The target is an acyl-CoA dehydrogenase/oxidase C-terminal domain-containing protein from bacteria.

Target sequence: MMWRASNTAELYFDDVRVSKDSILGKPGDGFHQMLKTLDGGRLSIAAMGLGGAQGAFEAALGYAKKRTQFNQPICKFQGISFKLADCALEIECARNLLYKACWLRNKGRSFEKEAAMAKLYCSELMGRVANHAVQIHGGYGLMKEYNVERFYRDQKLLDIGEGTSEVQRIVISRYIGC

Starting minibinder sequence: GPAFTKEERKEIVKAIARISGREELVQGFAREIEEAENPFVIVAMGRAFLGTEEQFEAFLRSLRRIREKRNQ

Co-folded model of the target and the binder:
Amino acid sequence: MMWRASNTAELYFDDVRVSKDSILGKPGDGFHQMLKTLDGGRLSIAAMGLGGAQGAFEAALGYAKKRTQFNQPICKFQGISFKLADCALEIECARNLLYKACWLRNKGRSFEKEAAMAKLYCSELMGRVANHAVQIHGGYGLMKEYNVERFYRDQKLLDIGEGTSEVQRIVISRYIGC
Amino acid sequence: GPAFTKEERKEIVKAIARISGREELVQGFAREIEEAENPFVIVAMGRAFLGTEEQFEAFLRSLRRIREKRNQ
């Protein structure tokens, strides 16, 4: 049995699917099977969404630091650096929200509202960050878009797992008095 | 059986603490890893809380070493 350590710029879910395929089943089924076998429920889905967002962000940031136009890395242009800043901000907010939900659970405290918040935010954030990553990659991003598009497709599957985004909104609304 | 045993999952928590240098932070989510029989959850937690690509790659190498130790 082996987990492959990836030294390439592979997307988070591709690395996980490849490893899981050697353990759990047929190629192409890994993500769907992962969703069916998740323990921890909403927290696990939130972690996958945040992990996907982080991976897409790192790819976009790495590309923007290396790609040059007008004699400088494109990350120096505010149209790109501001998108990256927004992604970093939202990712940090999501990490803190997920941490709070995990921490409450570890302390044996009520965490259902925070878990619903974390699942909703992290799963939707993955889609937003992937979309920004596509925009940042521009014309070169069409070739990289295959990997970024896979993040986006997998984000849609995360929206289904452990209740839709609308189910999470229902849970949150009940906890705030609706 | 599971991709990692309970004892291996405790080792994984220790690896995250070493890689991040933030043992106190890791204790806040250690349960989610120690109770995770699904290896995708373990990888997702590592990705979510190790904030750099270098830290995540070190984490994946640690998972490989922990698993390979069982077979050697």
């Amino acid at each position: 049995m082996m987990w492959r350590a990836s030294n390439t710029a592979e997307l988070y879910f591709d690395d996980v699917r490849v490893s899981k395929d050697s353990i759990l089943g047929k190629p192409g089924d890994g993500f769907h099977q992962m969703l069916k076998t998740l323990d921890g429920g909403r927290l696990s889905i939130a972690a996958m969404g945040l992990g996907g967002a982080q991976g897409a962000f790192e790819a976009a940031l790495g590309y923007a630091k290396k790609r040059t136009q007008f004699n400088q890395p494109i990350c120096k242009f505010q149209g790109i650096s501001f998108k990256l800043a927004d992604c970093a901000l939202e990712i940090e907010c999501a990490r803190n929200l997920l941490y709070k939900a995990c921490w409450l659970r570890n302390k044996g405290r009520s965490f259902e509202k925070e878990a619903a918040m974390a699942k909703l935010y992290c799963s939707e954030l993955m889609g937003r960050v992937a979309n920004h990553a596509v925009q940042i990659h521009g014309g070169y991003g069409l070739m990289k878009e295959y990997n970024v598009e896979r993040f986006y497709r997998d984000q849609k599957l995360l929206d289904i797992g452990e209740g839709t985004s609308e189910v999470q909104r229902i849970v949150i609304s009940r906890y705030i008095g609706c | 059986g599971p991709a990692f045993t309970k004892e291996e999952r405790k080792e994984i928590v220790k690896a995250i603490a070493r890689i991040s240098g933030r043992e106190e932070l890791v204790q806040g989510f250690a349960r989610e890893i120690e109770e995770a029989e699904n290896p995708f959850v373990i990888v997702a937690m590592g990705r979510a809380f190790l904030g750099t690509e270098e830290q995540f790659e070190a984490f994946l190498r640690s998972l490989r070493r922990i698993r390979e130790k069982r077979n050697q």

All structures here are computer models, and the effects on binding are predicted from them rather than measured.

## Mutant 1: E35D

Is E35D harmful or helpful to the starting design?

Result: Helpful, the prediction suggests. Neither Glu35 nor the shorter Asp35, in the binder's second helix, keeps a steady contact with the target. The binder shifts, however, bringing its Ala3, Phe4 and Pro39 against target Phe13, so the benefit may be indirect. This mutant becomes the template, the best design so far, on which further mutations are made.

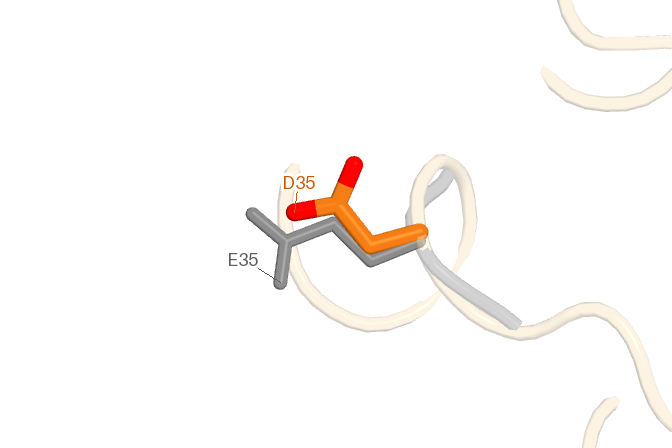
E35D, with the old binder laid onto the new pose, the old side chain gray and the new one orange; target residues, blue in close-ups, are too distant to appear. In every panel, a dashed line is a polar contact in that particular model; some don't hold up in repeat predictions, and the text doesn't count them.

## Mutant 2: E24R

Suppose E24R is introduced into the template. What happens to its binding?

Result: It probably weakens greatly. Glu24, in the binder's second helix, makes a backbone hydrogen bond with target Asn106, whereas the arginine mutant cannot be placed reliably. Reversing the charge near target Lys107 may create repulsion.

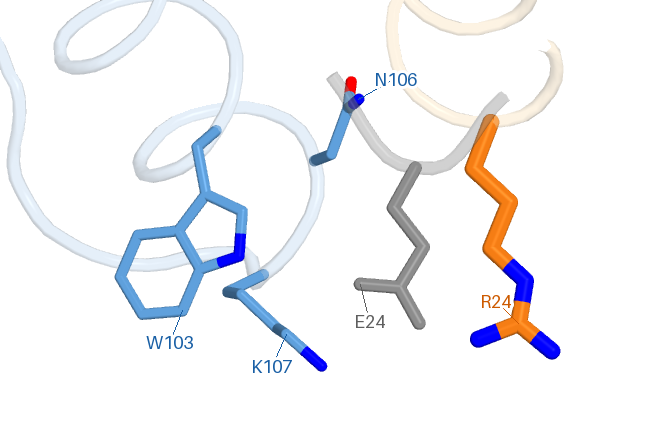
E24R beside target Trp103, Asn106 and Lys107.

## Mutant 3: G28A

Does G28A damage binding to the target?

Result: It does; predicted binding suffers badly. Ala28 keeps the glycine's backbone hydrogen bond to target Arg105 and adds contact with target Cys102, but binder Ala3 and Pro39 leave target Phe13. Even a methyl group may be too much where the second helix runs so close to the target.

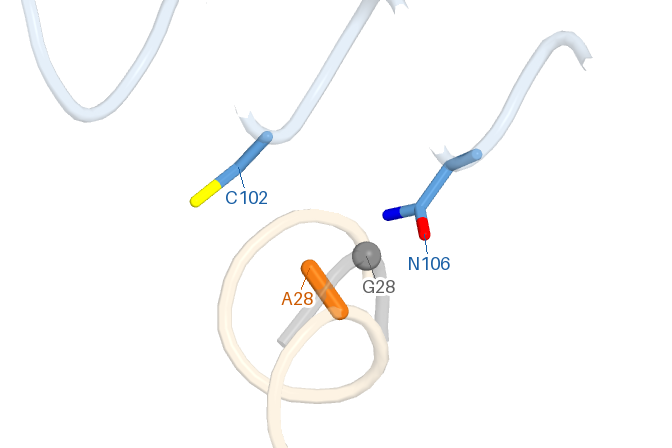
G28A with target Cys102 and Asn106.

## Mutant 4: L60S

Would you expect L60S to destabilise the complex?

Result: Yes, it is predicted to be less stable. Leu60, in the binder's fourth helix, only grazes target Ala9 and Leu11, and serine makes no lasting contact. The binder moves, its Ala3 losing target Phe13 and its Phe40 losing target Val16 and Val18. The hydrophobic leucine may help support the binder's shape.

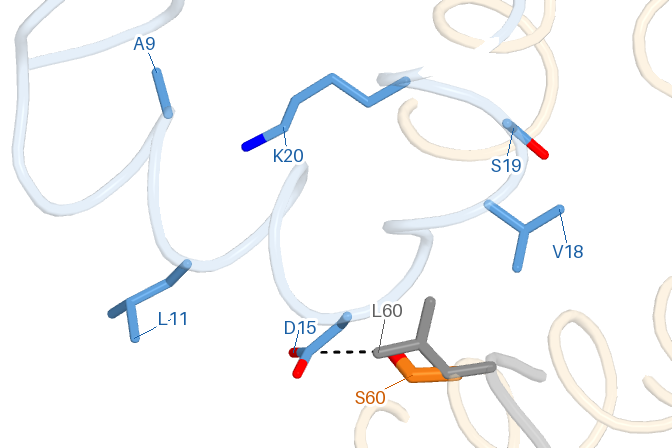
L60S with target Ala9, Leu11, Val18 and their neighbours.

## Mutant 5: E24K

True or false: the E24K mutant binds less tightly than the template?

Result: True, it is predicted to bind far less tightly. The template's backbone hydrogen bond from Glu24 to target Asn106 gives way to an uncertain binding arrangement. Lysine and arginine fare alike, supporting the inference that positive charge is unwelcome near target Lys107.

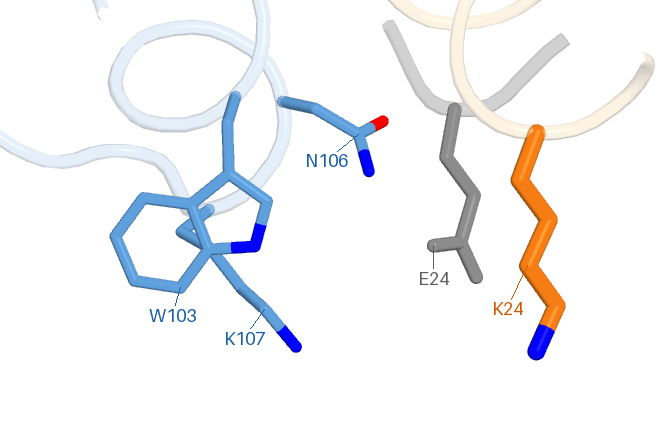
E24K beside target Trp103, Asn106 and Lys107.

## Mutant 6: F49V

Is binding enhanced by F49V?

Result: No, predicted binding is sharply diminished. Phe49, in the binder's third helix, rests against target Leu98, Tyr99 and Cys102; with valine, no convincing complex emerges. Valine may be too short to cover this patch, and its branching near the backbone suits helices poorly.

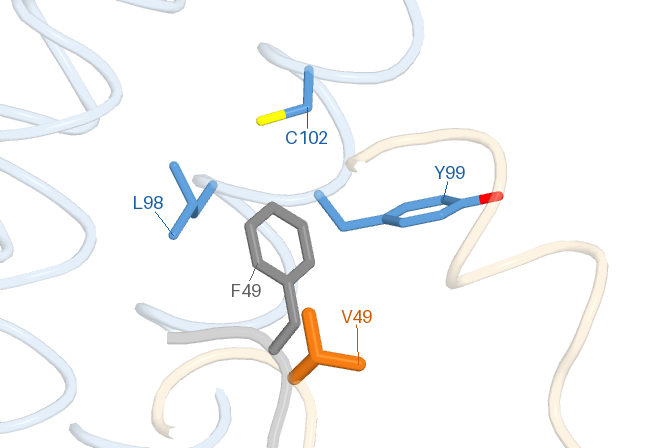
F49V with target Leu98, Tyr99 and Cys102.

## Mutant 7: G51P

Is G51P harmful or helpful?

Result: Helpful, according to the model. Gly51, in the loop between the binder's third and fourth helices, makes a backbone hydrogen bond to target Gln54, while proline lies against target Arg95. As the pose shifts, binder Met45 meets target Ser44 and binder Ala48 gains a backbone hydrogen bond to target Tyr99, although Ala3, Phe4 and Pro39 of the binder leave target Phe13. Proline may usefully stiffen the loop. G51P joins E35D in the template.

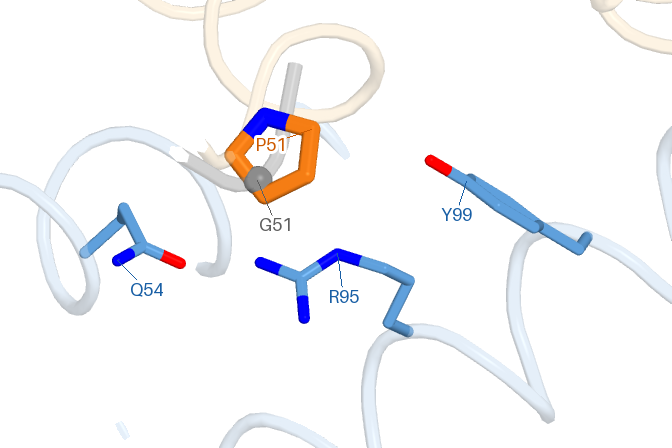
G51P with target Gln54, Arg95 and Tyr99.

## Mutant 8: E53L

Suppose E53L is introduced. What happens to binding?

Result: It is expected to weaken. Glu53, in the binder's fourth helix, touches target Glu58 despite their like charges, and leucine has no steady partner. Removing that repulsion might seem helpful, so the contacts do not readily explain the loss.

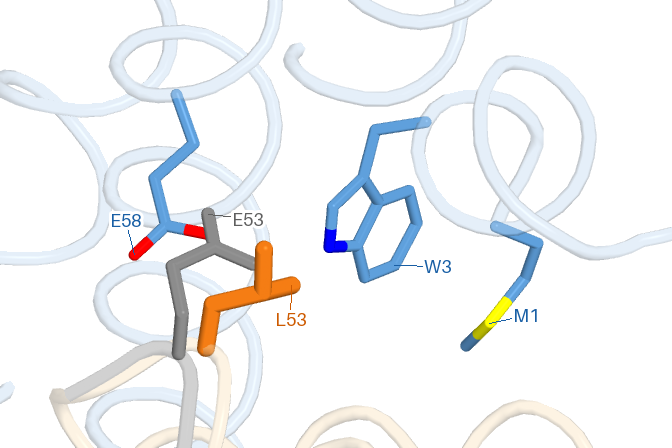
E53L with target Met1, Trp3 and Glu58.

## Mutant 9: F49L

Does F49L damage binding?

Result: It doesn't; predicted binding is about the same. Phe49's packing against target Tyr99 and Cys102 gives way to a backbone hydrogen bond to that tyrosine. In the shifted pose, binder Ala3 and Pro39 regain target Phe13, while binder Met45 loses target Ala47 and binder Ala48 loses its bond to target Tyr99. Leucine, longer and better suited to helices than valine, seems an adequate substitute, but the template keeps Phe49.

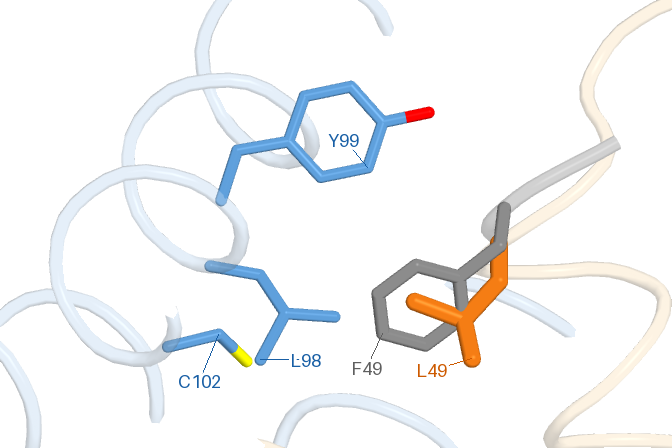
F49L with target Leu98, Tyr99 and Cys102.

## Mutant 10: F56L

Would you expect F56L to destabilise the complex?

Result: No, modelled stability stays about level. Phe56, in the binder's fourth helix, just brushes target Trp3. After a shift, Leu56 lies against target Lys20 and binder Phe40 reaches target Gly30. The ring appears dispensable, though without a gain the template stays as it is.

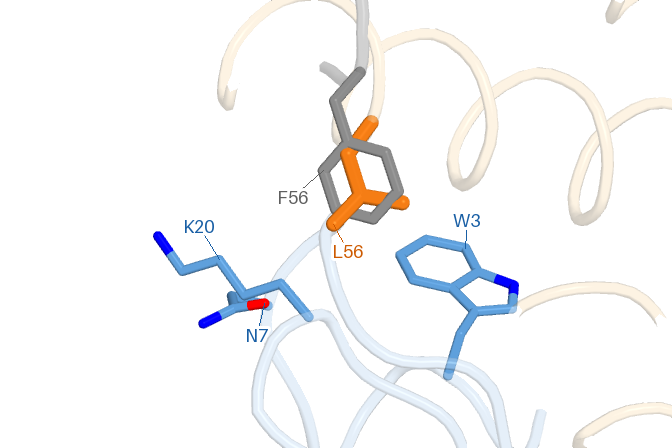
F56L with target Trp3, Asn7 and Lys20.

## Mutant 11: F40E

True or false: the F40E mutant binds less tightly than the template?

Result: True, and the predicted loss is large. Phe40, in the binder's third helix, has no steady target contact in this template, yet the glutamate mutant finds no dependable pose. The template's contacts do not explain this. Earlier models put Phe40 against target Met34, or Val16 and Val18, hydrophobic surfaces that would presumably suit a charge poorly.

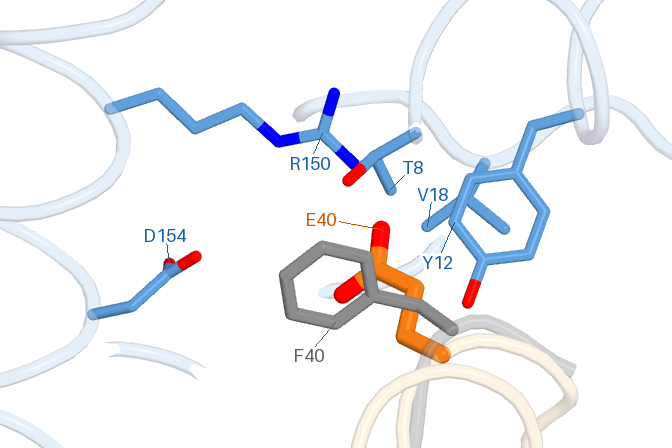
F40E laid onto the earlier design's pose, with target Thr8, Tyr12, Val18, Arg150 and Asp154.

## Mutant 12: A44F

Is binding enhanced by A44F?

Result: No, predicted binding is essentially unaltered. Ala44, in the binder's third helix, touches target Met48. Phenylalanine keeps that contact and reaches target Ile23 as the pose adjusts. There seems to be room for a large side chain, but bulk alone brings no advantage, and Ala44 stays.

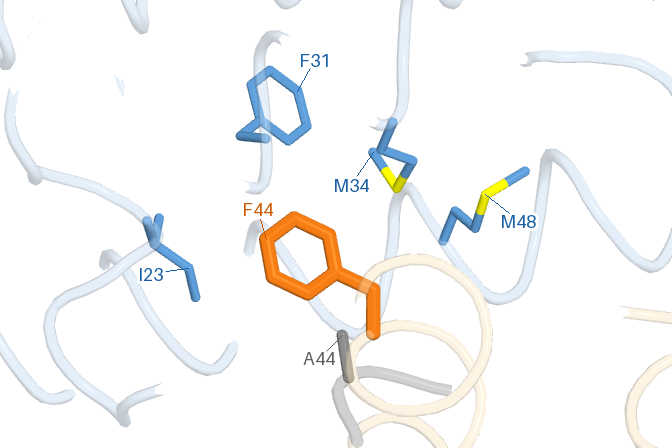
A44F with target Ile23, Phe31, Met34 and Met48.

## Mutant 13: R47N

Is R47N harmful or helpful?

Result: Very harmful, by prediction. Arg47, in the binder's third helix, lies against target Trp3 and Gln54. Asparagine instead meets target Arg4 and Gly51, and the binder shifts, separating its Val41 from target Met48. Arginine's reach or charge may be needed to seat this helix.

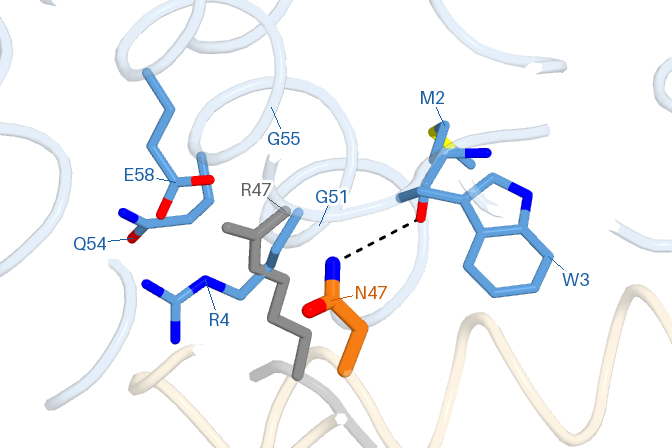
R47N with target Trp3, Arg4, Gly51, Gln54 and their neighbours.

## Mutant 14: A44R

Suppose A44R is introduced. What happens to binding?

Result: It is predicted to improve. In a shifted pose, Arg44 keeps alanine's contact with target Met48, extends over target Gly51 and Gly52, and hydrogen bonds to the backbone of target Ile23. Since phenylalanine gives no gain, the benefit plausibly comes from a flexible chain ending in a hydrogen bond donor. A44R joins E35D and G51P in the template.

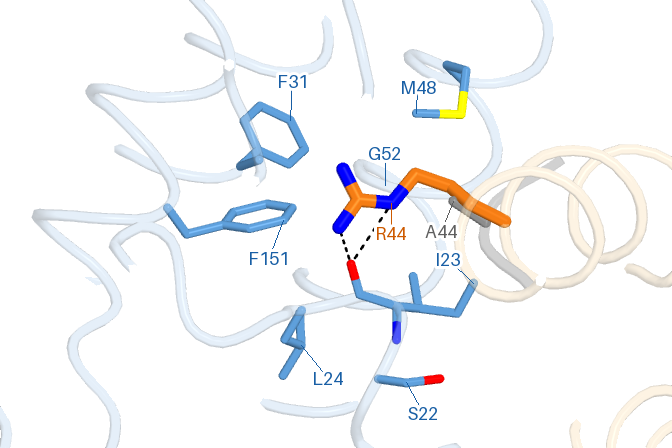
A44R with target Ile23, Met48, Gly52 and their neighbours.

## Mutant 15: L25F

Does L25F damage binding?

Result: It does; computed binding suffers severely. Leu25, in the binder's second helix, nestles against target Tyr99 and Trp103, while the mutant has no trustworthy placement. Both side chains are hydrophobic, so the trouble is probably the ring's size or shape.

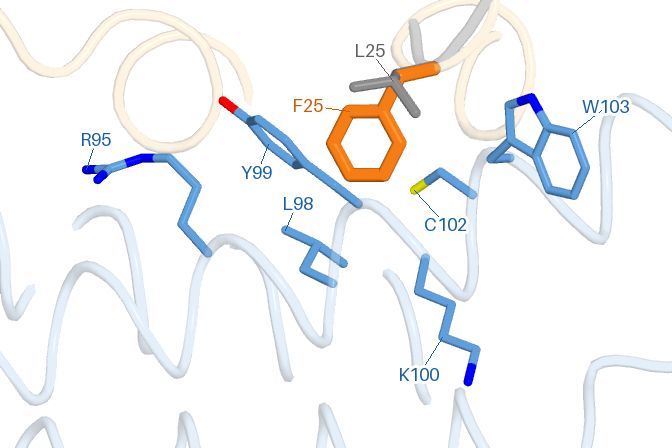
L25F laid onto the earlier design's pose, with target Tyr99, Cys102, Trp103 and their neighbours.

## Mutant 16: R47Y

Would you expect R47Y to destabilise the complex?

Result: Yes, the modelled complex is much less stable. Tyrosine keeps arginine's contact with target Gln54 and adds target Gly51 and Gly55. Elsewhere, binder Glu32 trades its salt bridge with target Arg105 for a hydrogen bond to target Ser44, and binder Phe49 loses target Leu98. Both small and large neutral replacements fare badly, suggesting that Arg47's charge or flexible length matters.

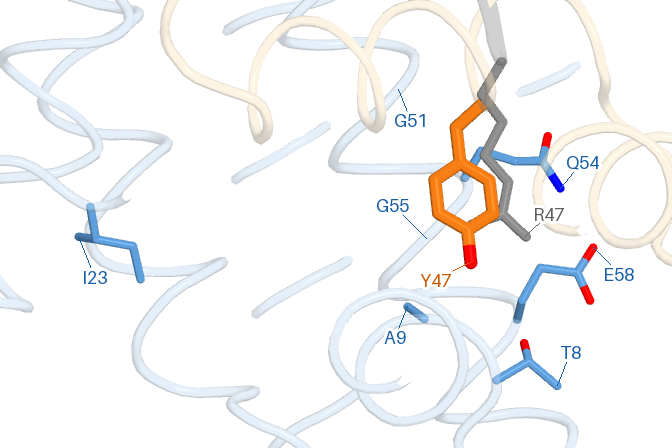
R47Y with target Gly51, Gln54, Gly55, Glu58 and their neighbours.

## Mutant 17: E57F

True or false: the E57F mutant binds less tightly than the template?

Result: True, it is expected to bind far less tightly. Glu57, in the binder's fourth helix, forms a salt bridge with target Lys20. Phenylalanine cannot make this pairing, which may be why the mutant settles into no clear pose.

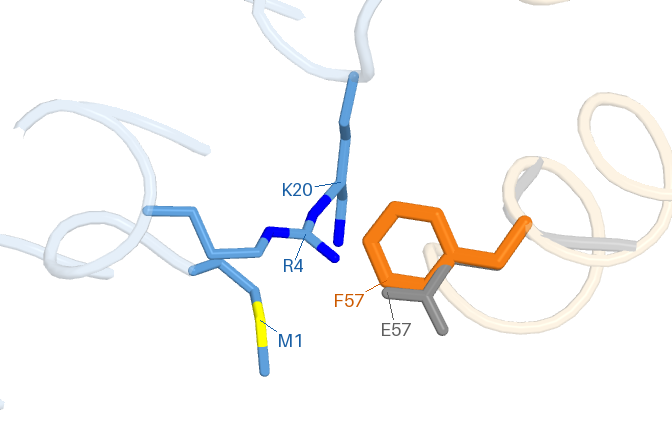
E57F laid onto the earlier design's pose, with target Met1, Arg4 and Lys20.

## What does this target want from a binder?

The best design carries E35D, A44R and G51P. Its interface is modelled with confidence, and its predicted binding is far better than that of the start.

Final sequence: GPAFTKEERKEIVKAIARISGREELVQGFAREIEDAENPFVIVRMGRAFLPTEEQFEAFLRSLRRIREKRNQ

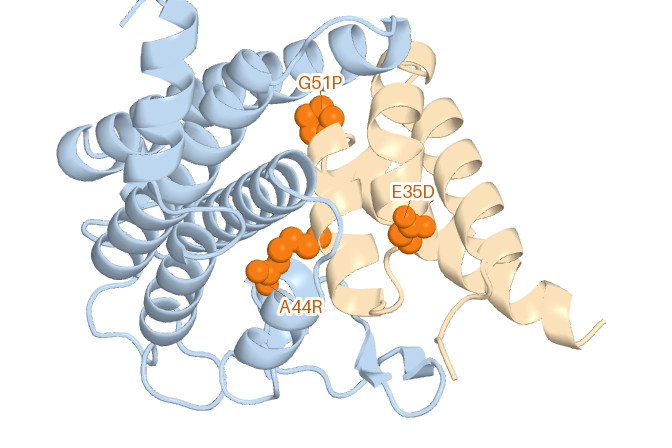
The final complex, with the target pale blue, the binder pale orange and side chains that differ from the start as orange spheres.

The predictions favour a hydrophobic centre on the binder's second and third helices. Leucine suits position 25, against target Tyr99 and Trp103, and phenylalanine or leucine suits position 49. Binder Phe29, Val41, Met45 and Ala48, not varied here, cover the surface around target Ala47 and Met48. Binder Phe40, which ends up against target Val16, Val18 and Ser22, is best kept, as are binder Gly28 and Leu60.

Around that centre, they favour binder Arg44 reaching the backbone of target Ile23, binder Arg47 against target Gln54, proline at position 51 and aspartate at 35. Binder Glu24 pairs with target Lys107, binder Glu32 with target Arg105, and binder Glu53 and Glu57 with target Lys20.

In the binder, the predictions argue against positive charge at 24, phenylalanine at 25, even alanine at 28, glutamate at 40, valine at 49 and serine at 60. They also disfavour the neutral replacements tried for the charged side chains at 47, 53 and 57.